The target was a DUF4160 domain-containing protein from Gemmatimonadota, or possibly one domain of it: MPQVMRVDGFTFHMYPKDHPPPHVHVCRSGTWCVVLLGGGGEPASLRENVDMKPIDARRAVWMVAGASELLLVRWRKLHAWPDP

The starting binder was a nanobody of 126 residues: QVQLVESGGGLVQAGGSLRLSCAVSGRTSGILEVGWFRQAPGKEREFVAGILWNGGLTYVADSAKGRFTISRDNAKNSVYLQMDSLKPEDTALYYCAAGVPTGNGVSDFERFYKYWGQGTQVTVSS

Backbone model:
Amino acid sequence: MPQVMRVDGFTFHMYPKDHPPPHVHVCRSGTWCVVLLGGGGEPASLRENVDMKPIDARRAVWMVAGASELLLVRWRKLHAWPDP
Amino acid sequence: QVQLVESGGGLVQAGGSLRLSCAVSGRTSGILEVGWFRQAPGKEREFVAGILWNGGLTYVADSAKGRFTISRDNAKNSVYLQMDSLKPEDTALYYCAAGVPTGNGVSDFERFYKYWGQGTQVTVSS
Repeated sequence: MPQVMRVDGFTFHMYPKDHPPPHVHVCRSGTWCVVLLGGGGEPASLRENVDMKPIDARRAVWMVAGASELLLVRWRKLHAWPDP
Repeated sequence: QVQLVESGGGLVQAGGSLRLSCAVSGRTSGILEVGWFRQAPGKEREFVAGILWNGGLTYVADSAKGRFTISRDNAKNSVYLQMDSLKPEDTALYYCAAGVPTGNGVSDFERFYKYWGQGTQVTVSS
């Protein structure tokens, strides 16, 4: 459940405790960053680079931008309540 | 459509500095990244430096690390390449380019630069 996507040795994670705006945690070789998913005509953007090499953080942002619709659907599903 | 216009090229002595500018216009809301590339005669075009359009992460190719700086004024649609400690090997036609998302995550970022400027010549004399 926390992992929502994996591409080229990068893993992408969402957690129920995460707060808006919609974002994903990205891990590569034990290092990670946080990428805002974008939406509404805005592309993905880097919110925080914890300890990724700059080239890996760049790759993470590009990968999220390419999958932003899918990741937004998964974000909304994880953080929405079903109607009774 | 996105349009990019480079300026600031010229002739400079080795060890000198130049500042290149890239004016970005058109439908800029979808731009993910702006980068600088260069091509010397008889060589393949190579990446020099890039900046994420939002968030401002920069990176510089190994050949220019420590000498070149890329930046953007957040209020403007212009991207700058500050080139210091120039060497004759830096002589090339310099292009700015804009990358946009393609809908599929990929590892070869340079193939997603869709919009290109005409280039500005930089010549470094010894």

The site centered on a helical stretch of the target from P54 to E69, flanked by the strand residue L46 and a loop from G41 to A44. In the starting model, target W62 was surrounded by binder L32 and E33 from CDR1 and F109 and F112 from CDR3. Target R58 formed salt bridges with binder E33 and E110.

Every statement about binding here rests on computed structures and outcomes, not on experiment. Residues are numbered sequentially along each chain, without an antibody numbering scheme. All substitutions were in the binder, and each candidate was built from and compared with the reference, the best design up to that point.

## Candidate 1: F109->L

F109 in CDR3 lay against target R58, R59 and W62. With leucine there, predicted binding was essentially unchanged, and the reference stood. L109 kept only the contact with W62, which suggested that a smaller hydrophobic side chain could do the essential work.

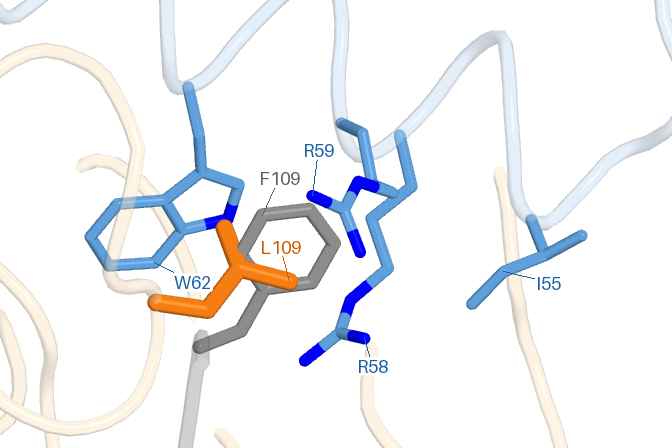
F109->L near target R58, R59 and W62, with the old side chain in gray, the new one in orange and target residues in blue. The close-ups each come from a single predicted structure, whose polar contacts are dashed; the description keeps to bonds found in a majority of the models.

## Candidate 2: I31->R + G103->P

I31 in CDR1 grazed target P43, and G103 in CDR3 grazed target G66. The calculation strongly disfavored the pair and gave no reliable binding pose. Arginine may have disturbed the packing of CDR1, or proline may have constrained CDR3, but their effects could not be separated.

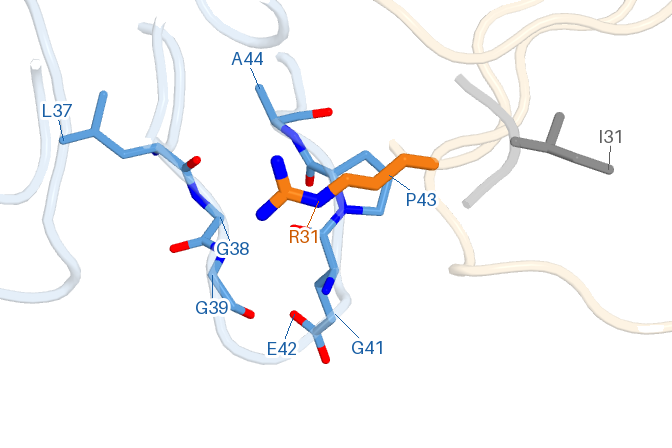
I31->R overlaid on the reference pose, near target G41, E42 and P43.

## Candidate 3: L57->T + F112->Y

L57 in CDR2 rested on target L46, A57 and R58, while F112 met target W62. The predicted effect was negative, and the binder could not be placed with confidence. Both substitutions added a hydroxyl group at a hydrophobic contact, so either could have been responsible.

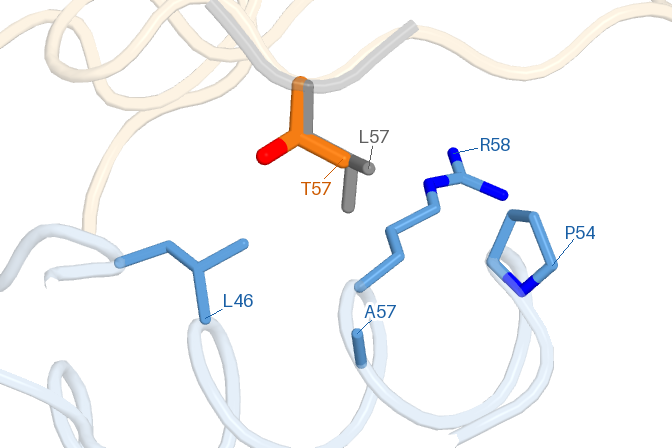
L57->T overlaid on the reference pose, with target L46, P54, A57 and R58.

## Candidate 4: S29->N + I31->P

Both CDR1 residues sat at the edge of the site, S29 brushing target G41 and P43, and I31 only P43. By the model, this candidate was much less likely to bind. No dependable pose emerged. Proline restricts the backbone and may have reshaped the loop next to binder L32, although asparagine could also have contributed.

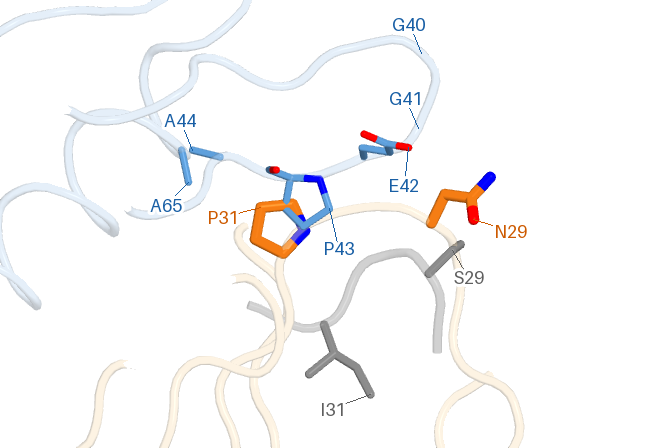
S29->N + I31->P overlaid on the reference pose, beside target G40 to A44.

## Candidate 5: L57->Y

Tyrosine alone replaced the leucine lying against target L46, A57 and R58. Predicted binding was weaker, and the pose was uncertain. A large ring with a polar tip probably fitted this patch less well than a branched aliphatic chain.

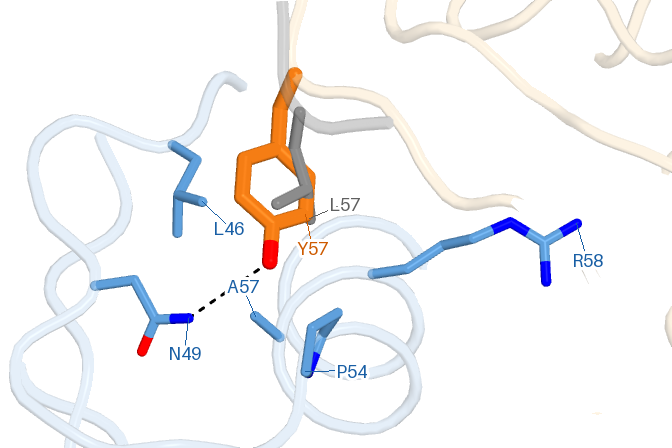
L57->Y among target L46, N49, P54, A57 and R58.

## Candidate 6: F109->R

Arginine took the place of the ring that touched target R58, R59 and W62. The predicted effect was strongly negative, with no trustworthy pose to inspect. Since leucine had been tolerated, loss of the ring was an unlikely cause. More plausibly, a positive charge was unwelcome at a hydrophobic contact beside the target's arginines.

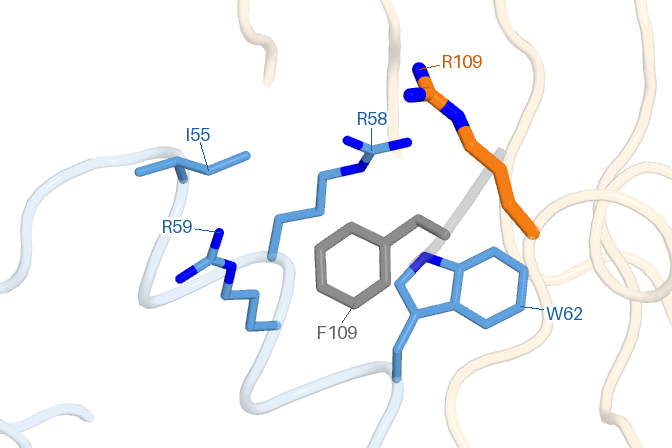
F109->R overlaid on the reference pose, near target I55, R58, R59 and W62.

## Candidate 7: G55->S

G55 in CDR2 made only glancing contact with target L46. Serine was favored by the calculation, and this candidate became the reference. S55 settled against L46, so the gain probably came from a small side chain filling space that glycine had left open.

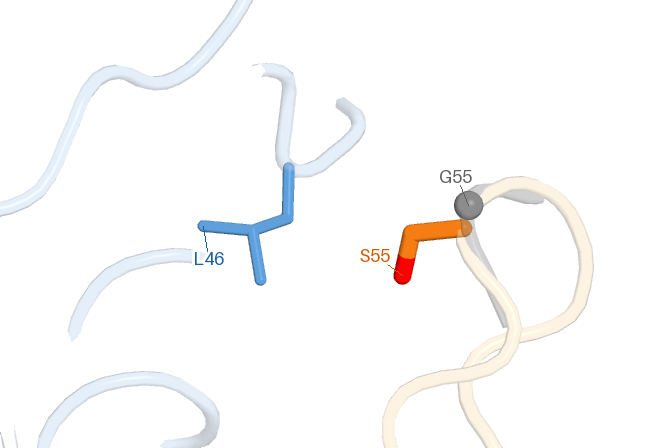
G55->S beside target L46.

## Candidate 8: G30->S + G99->A

G30 in CDR1 skimmed target G41 and P43, and G99 in CDR3 just reached target W62. Together the substitutions gave stronger predicted binding, and both were carried forward.

S30 remained peripheral, whereas A99 now pressed against W62. Elsewhere, binder F112 gained contact with target G66, binder L32 lost target V61, and binder F109 lost target R58 and R59. An added methyl group against the tryptophan was a plausible source of the gain, but neither substitution was tested alone.

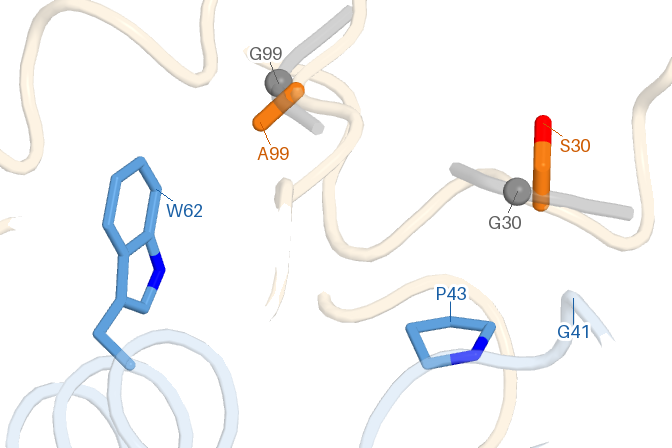
G30->S + G99->A with target G41, P43 and W62.

## Candidate 9: G103->R

In the new reference, G103 lay loosely along target A65 to E69. Arginine made no clear difference to the prediction and was not kept. Despite their opposite charges, R103 only brushed E69 and formed no salt bridge, while binder F112 lost its contact with target G66. The long side chain apparently found room but no useful partner.

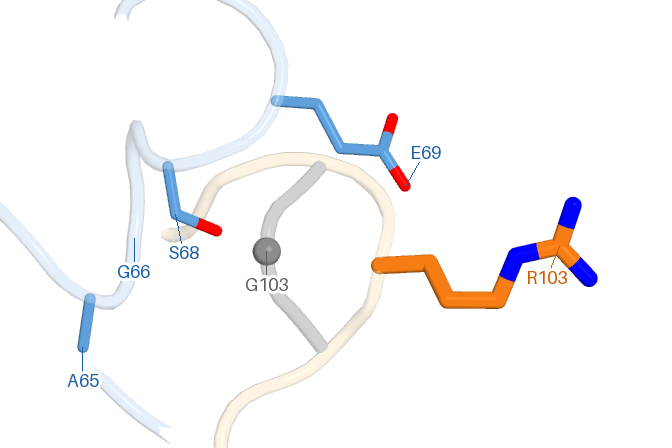
G103->R near target A65, G66, S68 and E69.

## Candidate 10: I31->M

Methionine replaced the isoleucine that lightly touched target P43. The calculation disfavored the change. M31 touched P43 just as lightly, but contacts were lost between binder L32 and target P43 and between binder F112 and target G66. Isoleucine may therefore have helped position its neighbors, an idea consistent with the earlier pairs that removed it.

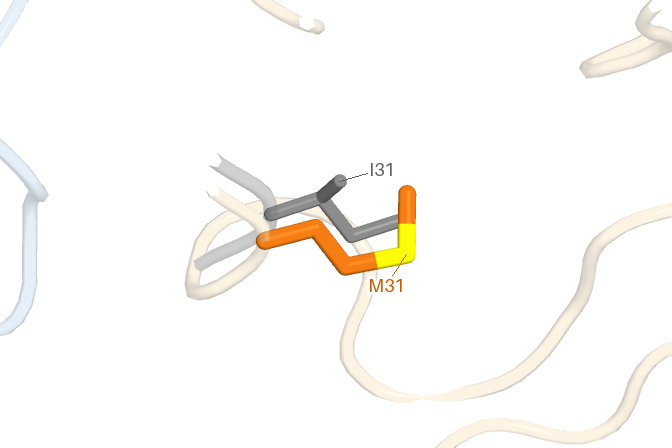
I31->M, with no target residue close enough to be drawn.

## Candidate 11: F109->Y

F109 by now rested on target W62 and M63. The predicted effect of tyrosine was neutral, so phenylalanine stayed. Y109 retained those contacts, although binder L57 lost target L46. Taken with leucine and arginine, this suggested that the position needed hydrophobic bulk more than an exact shape.

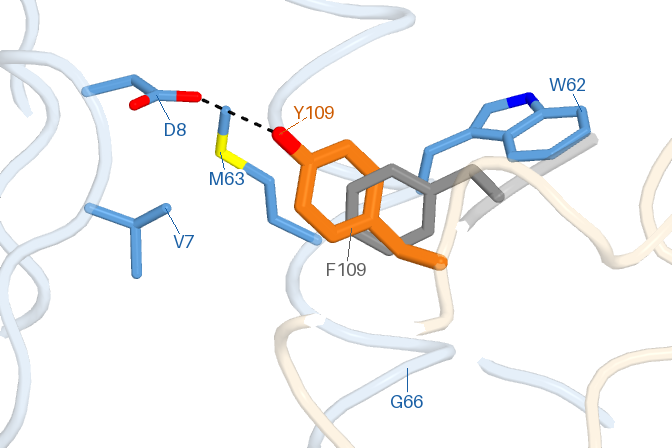
F109->Y with target V7, D8, W62, M63 and G66.

## Candidate 12: G103->Q

Glutamine was placed at the glycine that skirted target A65 to E69. By the model, the candidate was more likely to bind, and it became the reference.

Q103 formed hydrogen bonds to the backbone of target A65, S68 and E69 and to the S68 side chain, and it also lay against E69. Binder V106 gained contact with target M63. A neutral amide can both donate and accept hydrogen bonds, and glutamine apparently presented it at a suitable distance, making bonds that arginine had not.

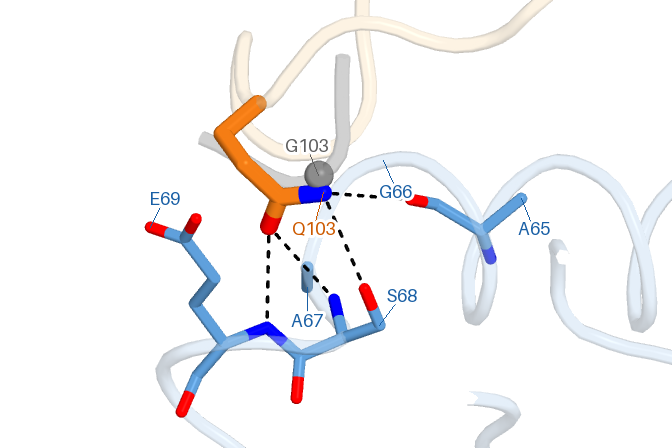
G103->Q alongside target A65 to E69.

## Candidate 13: L52->F

L52 in CDR2 sat against target V61. Phenylalanine weakened predicted binding. The ring reached target R58 and W62 as well as V61, but binder N54 lost target S45, and binder L57 lost target P54 and R58. The extra bulk seemed to gain its own contacts at the expense of the rest of CDR2.

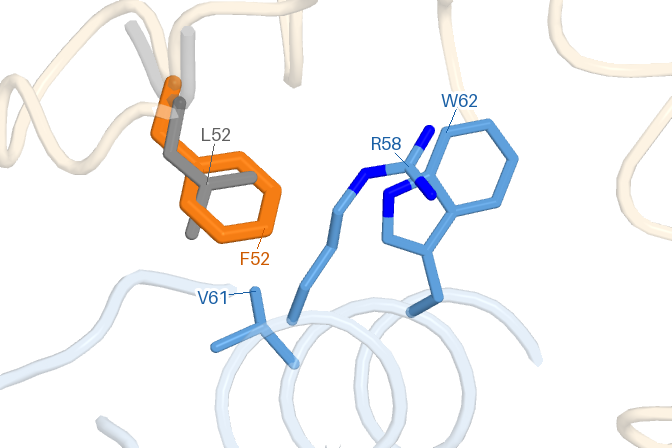
L52->F with target R58, V61 and W62.

## Candidate 14: L52->V

The same leucine on target V61 was shortened to valine. This was strongly disfavored by the calculation, which found no convincing pose. Valine branches closer to the backbone and may have failed to reach V61. With both a larger and a smaller residue faring worse, the position appeared closely matched to leucine.

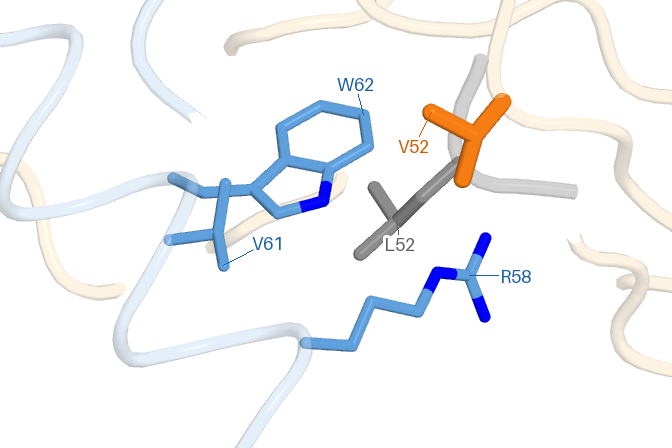
L52->V with target R58, V61 and W62.

## Candidate 15: S55->I + Q103->N

S55 contacted target L46, and Q103 was hydrogen-bonded to target A65, S68 and E69. Predicted binding was much weaker after the double change, and the placement of the binder was unreliable. Asparagine, one methylene shorter than glutamine, may have fallen short of its partners, or isoleucine may have crowded L46.

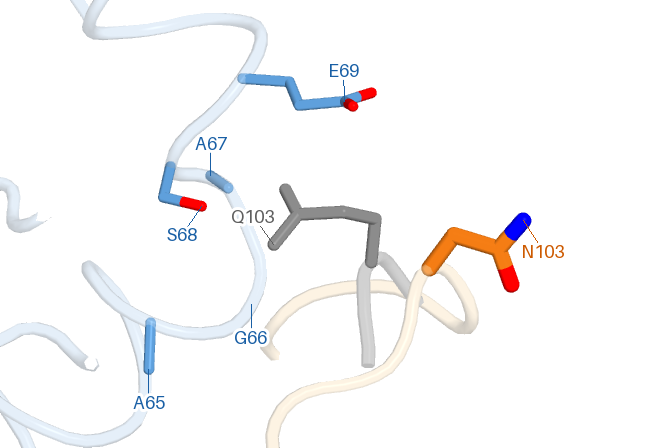
Q103->N alongside target A65 to E69.

## Candidate 16: S29->R + N104->D

S29 lay at the fringe of target G41, E42 and P43, while N104 in CDR3 shared a backbone hydrogen bond with target G66. The calculation had no real preference, and the reference was retained.

R29 formed a salt bridge with target E42, and D104 kept the backbone bond, but binder V106 lost target V7 and M63. The gains and losses may have canceled, or a salt bridge at the rim may simply have been worth little.

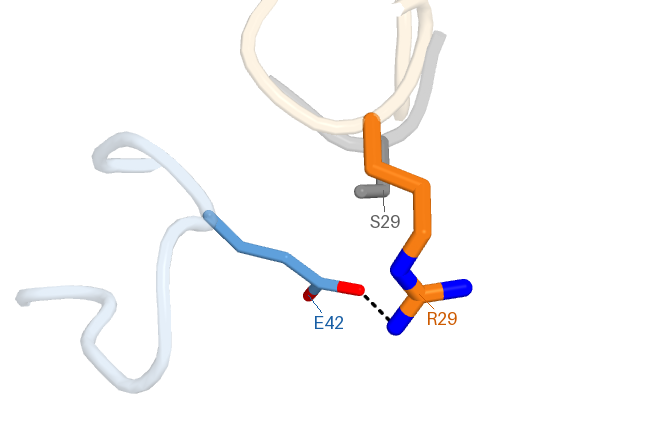
S29->R beside target E42.

## Candidate 17: I31->S + G105->K

I31 made slight contact with target P43, and the backbone of G105 in CDR3 was hydrogen-bonded to that of target G66. The model made this candidate far less likely to bind and left its pose unresolved. Serine removed the bulk that may have supported CDR1, while lysine may have hindered a backbone shape open to glycine. Either could explain the result.

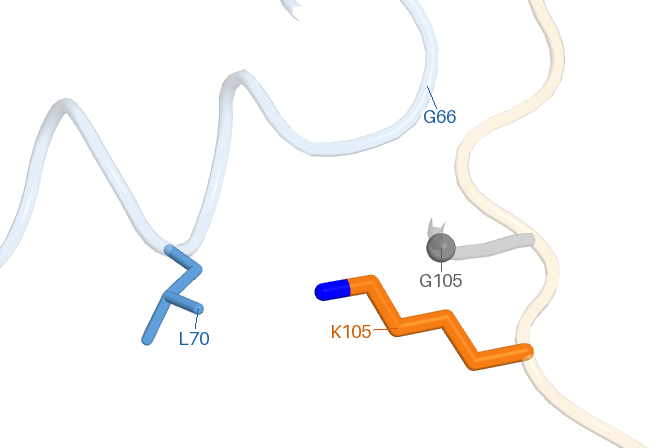
G105->K overlaid on the reference pose, near target G66 and L70.

## Candidate 18: N104->S

Serine alone replaced the asparagine whose backbone bonded to target G66. Predicted binding stayed about level, and the substitution was not adopted. S104 kept only a faint contact with G66, while binder F109 regained target R59. The asparagine side chain thus seemed dispensable.

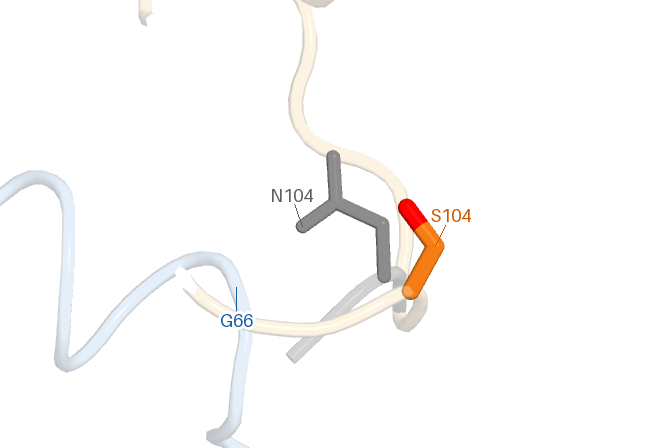
N104->S beside target G66.

## Candidate 19: N104->G + Y113->F

N104 held its backbone hydrogen bond to target G66, and Y113 in CDR3 leaned on target W62. The predicted effect was positive, and both substitutions entered the reference.

G104 preserved the backbone bond, whereas F113 left W62 and only grazed target R58. These contacts did not explain the gain. Glycine may have relaxed the loop, but neither substitution could be credited separately.

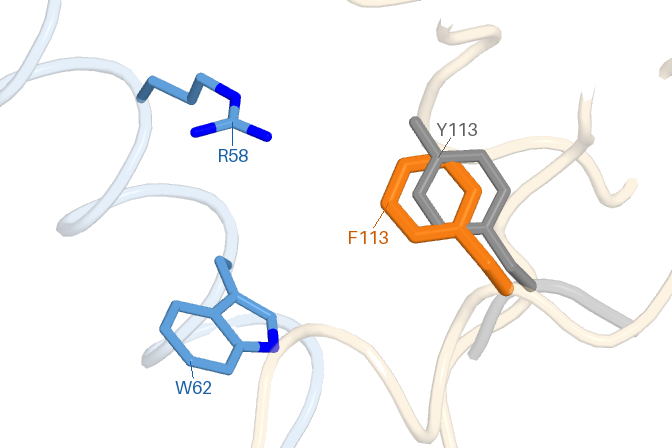
Y113->F near target R58 and W62.

## The resulting design

Candidate 19 was the best design overall. It carried G30->S + G55->S + G99->A + G103->Q + N104->G + Y113->F, its predicted binding was far stronger than that of the start, and its interface was modeled with confidence.

Its sequence was: QVQLVESGGGLVQAGGSLRLSCAVSGRTSSILEVGWFRQAPGKEREFVAGILWNSGLTYVADSAKGRFTISRDNAKNSVYLQMDSLKPEDTALYYCAAAVPTQGGVSDFERFFKYWGQGTQVTVSS

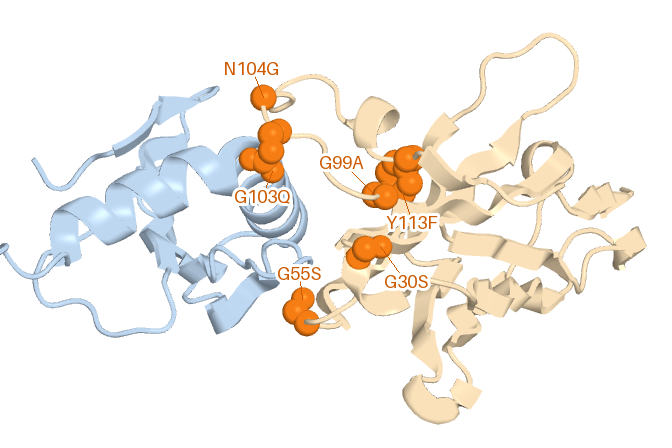
The final complex, with the target in pale blue, the binder in pale orange and the side chains that differ from the start as orange spheres.

## What the target wanted from a binder

The predictions favored hydrophobic cover over the target's helical face. Binder L32, F109 and F112 gathered around target W62, binder P101 met target P43 and A65, and binder V106 met target V7 and G66. Position 109 accepted phenylalanine, leucine or tyrosine. CDR2 was more selective, with leucine preferred both at position 52, against target V61, and at position 57, against target L46, P54, A57 and R58.

Polar contacts bordered this core. Binder E33, which was never varied, kept its salt bridge to target R58, with binder F47 and Y59 against the same arginine. The calculation favored glutamine at binder position 103, hydrogen-bonded to target A65, S68 and E69, and serine at position 55, beside target L46. Binder S30 with A99, and G104 with F113, were supported only as pairs.

The predictions argued against arginine at binder position 109, phenylalanine or valine at 52, and tyrosine at 57. Proline or asparagine at 103 and lysine at 105 were suspect, though each was seen only alongside another substitution. Every candidate that replaced binder I31 was disfavored, so the predictions supported keeping that isoleucine even though it scarcely touched the target.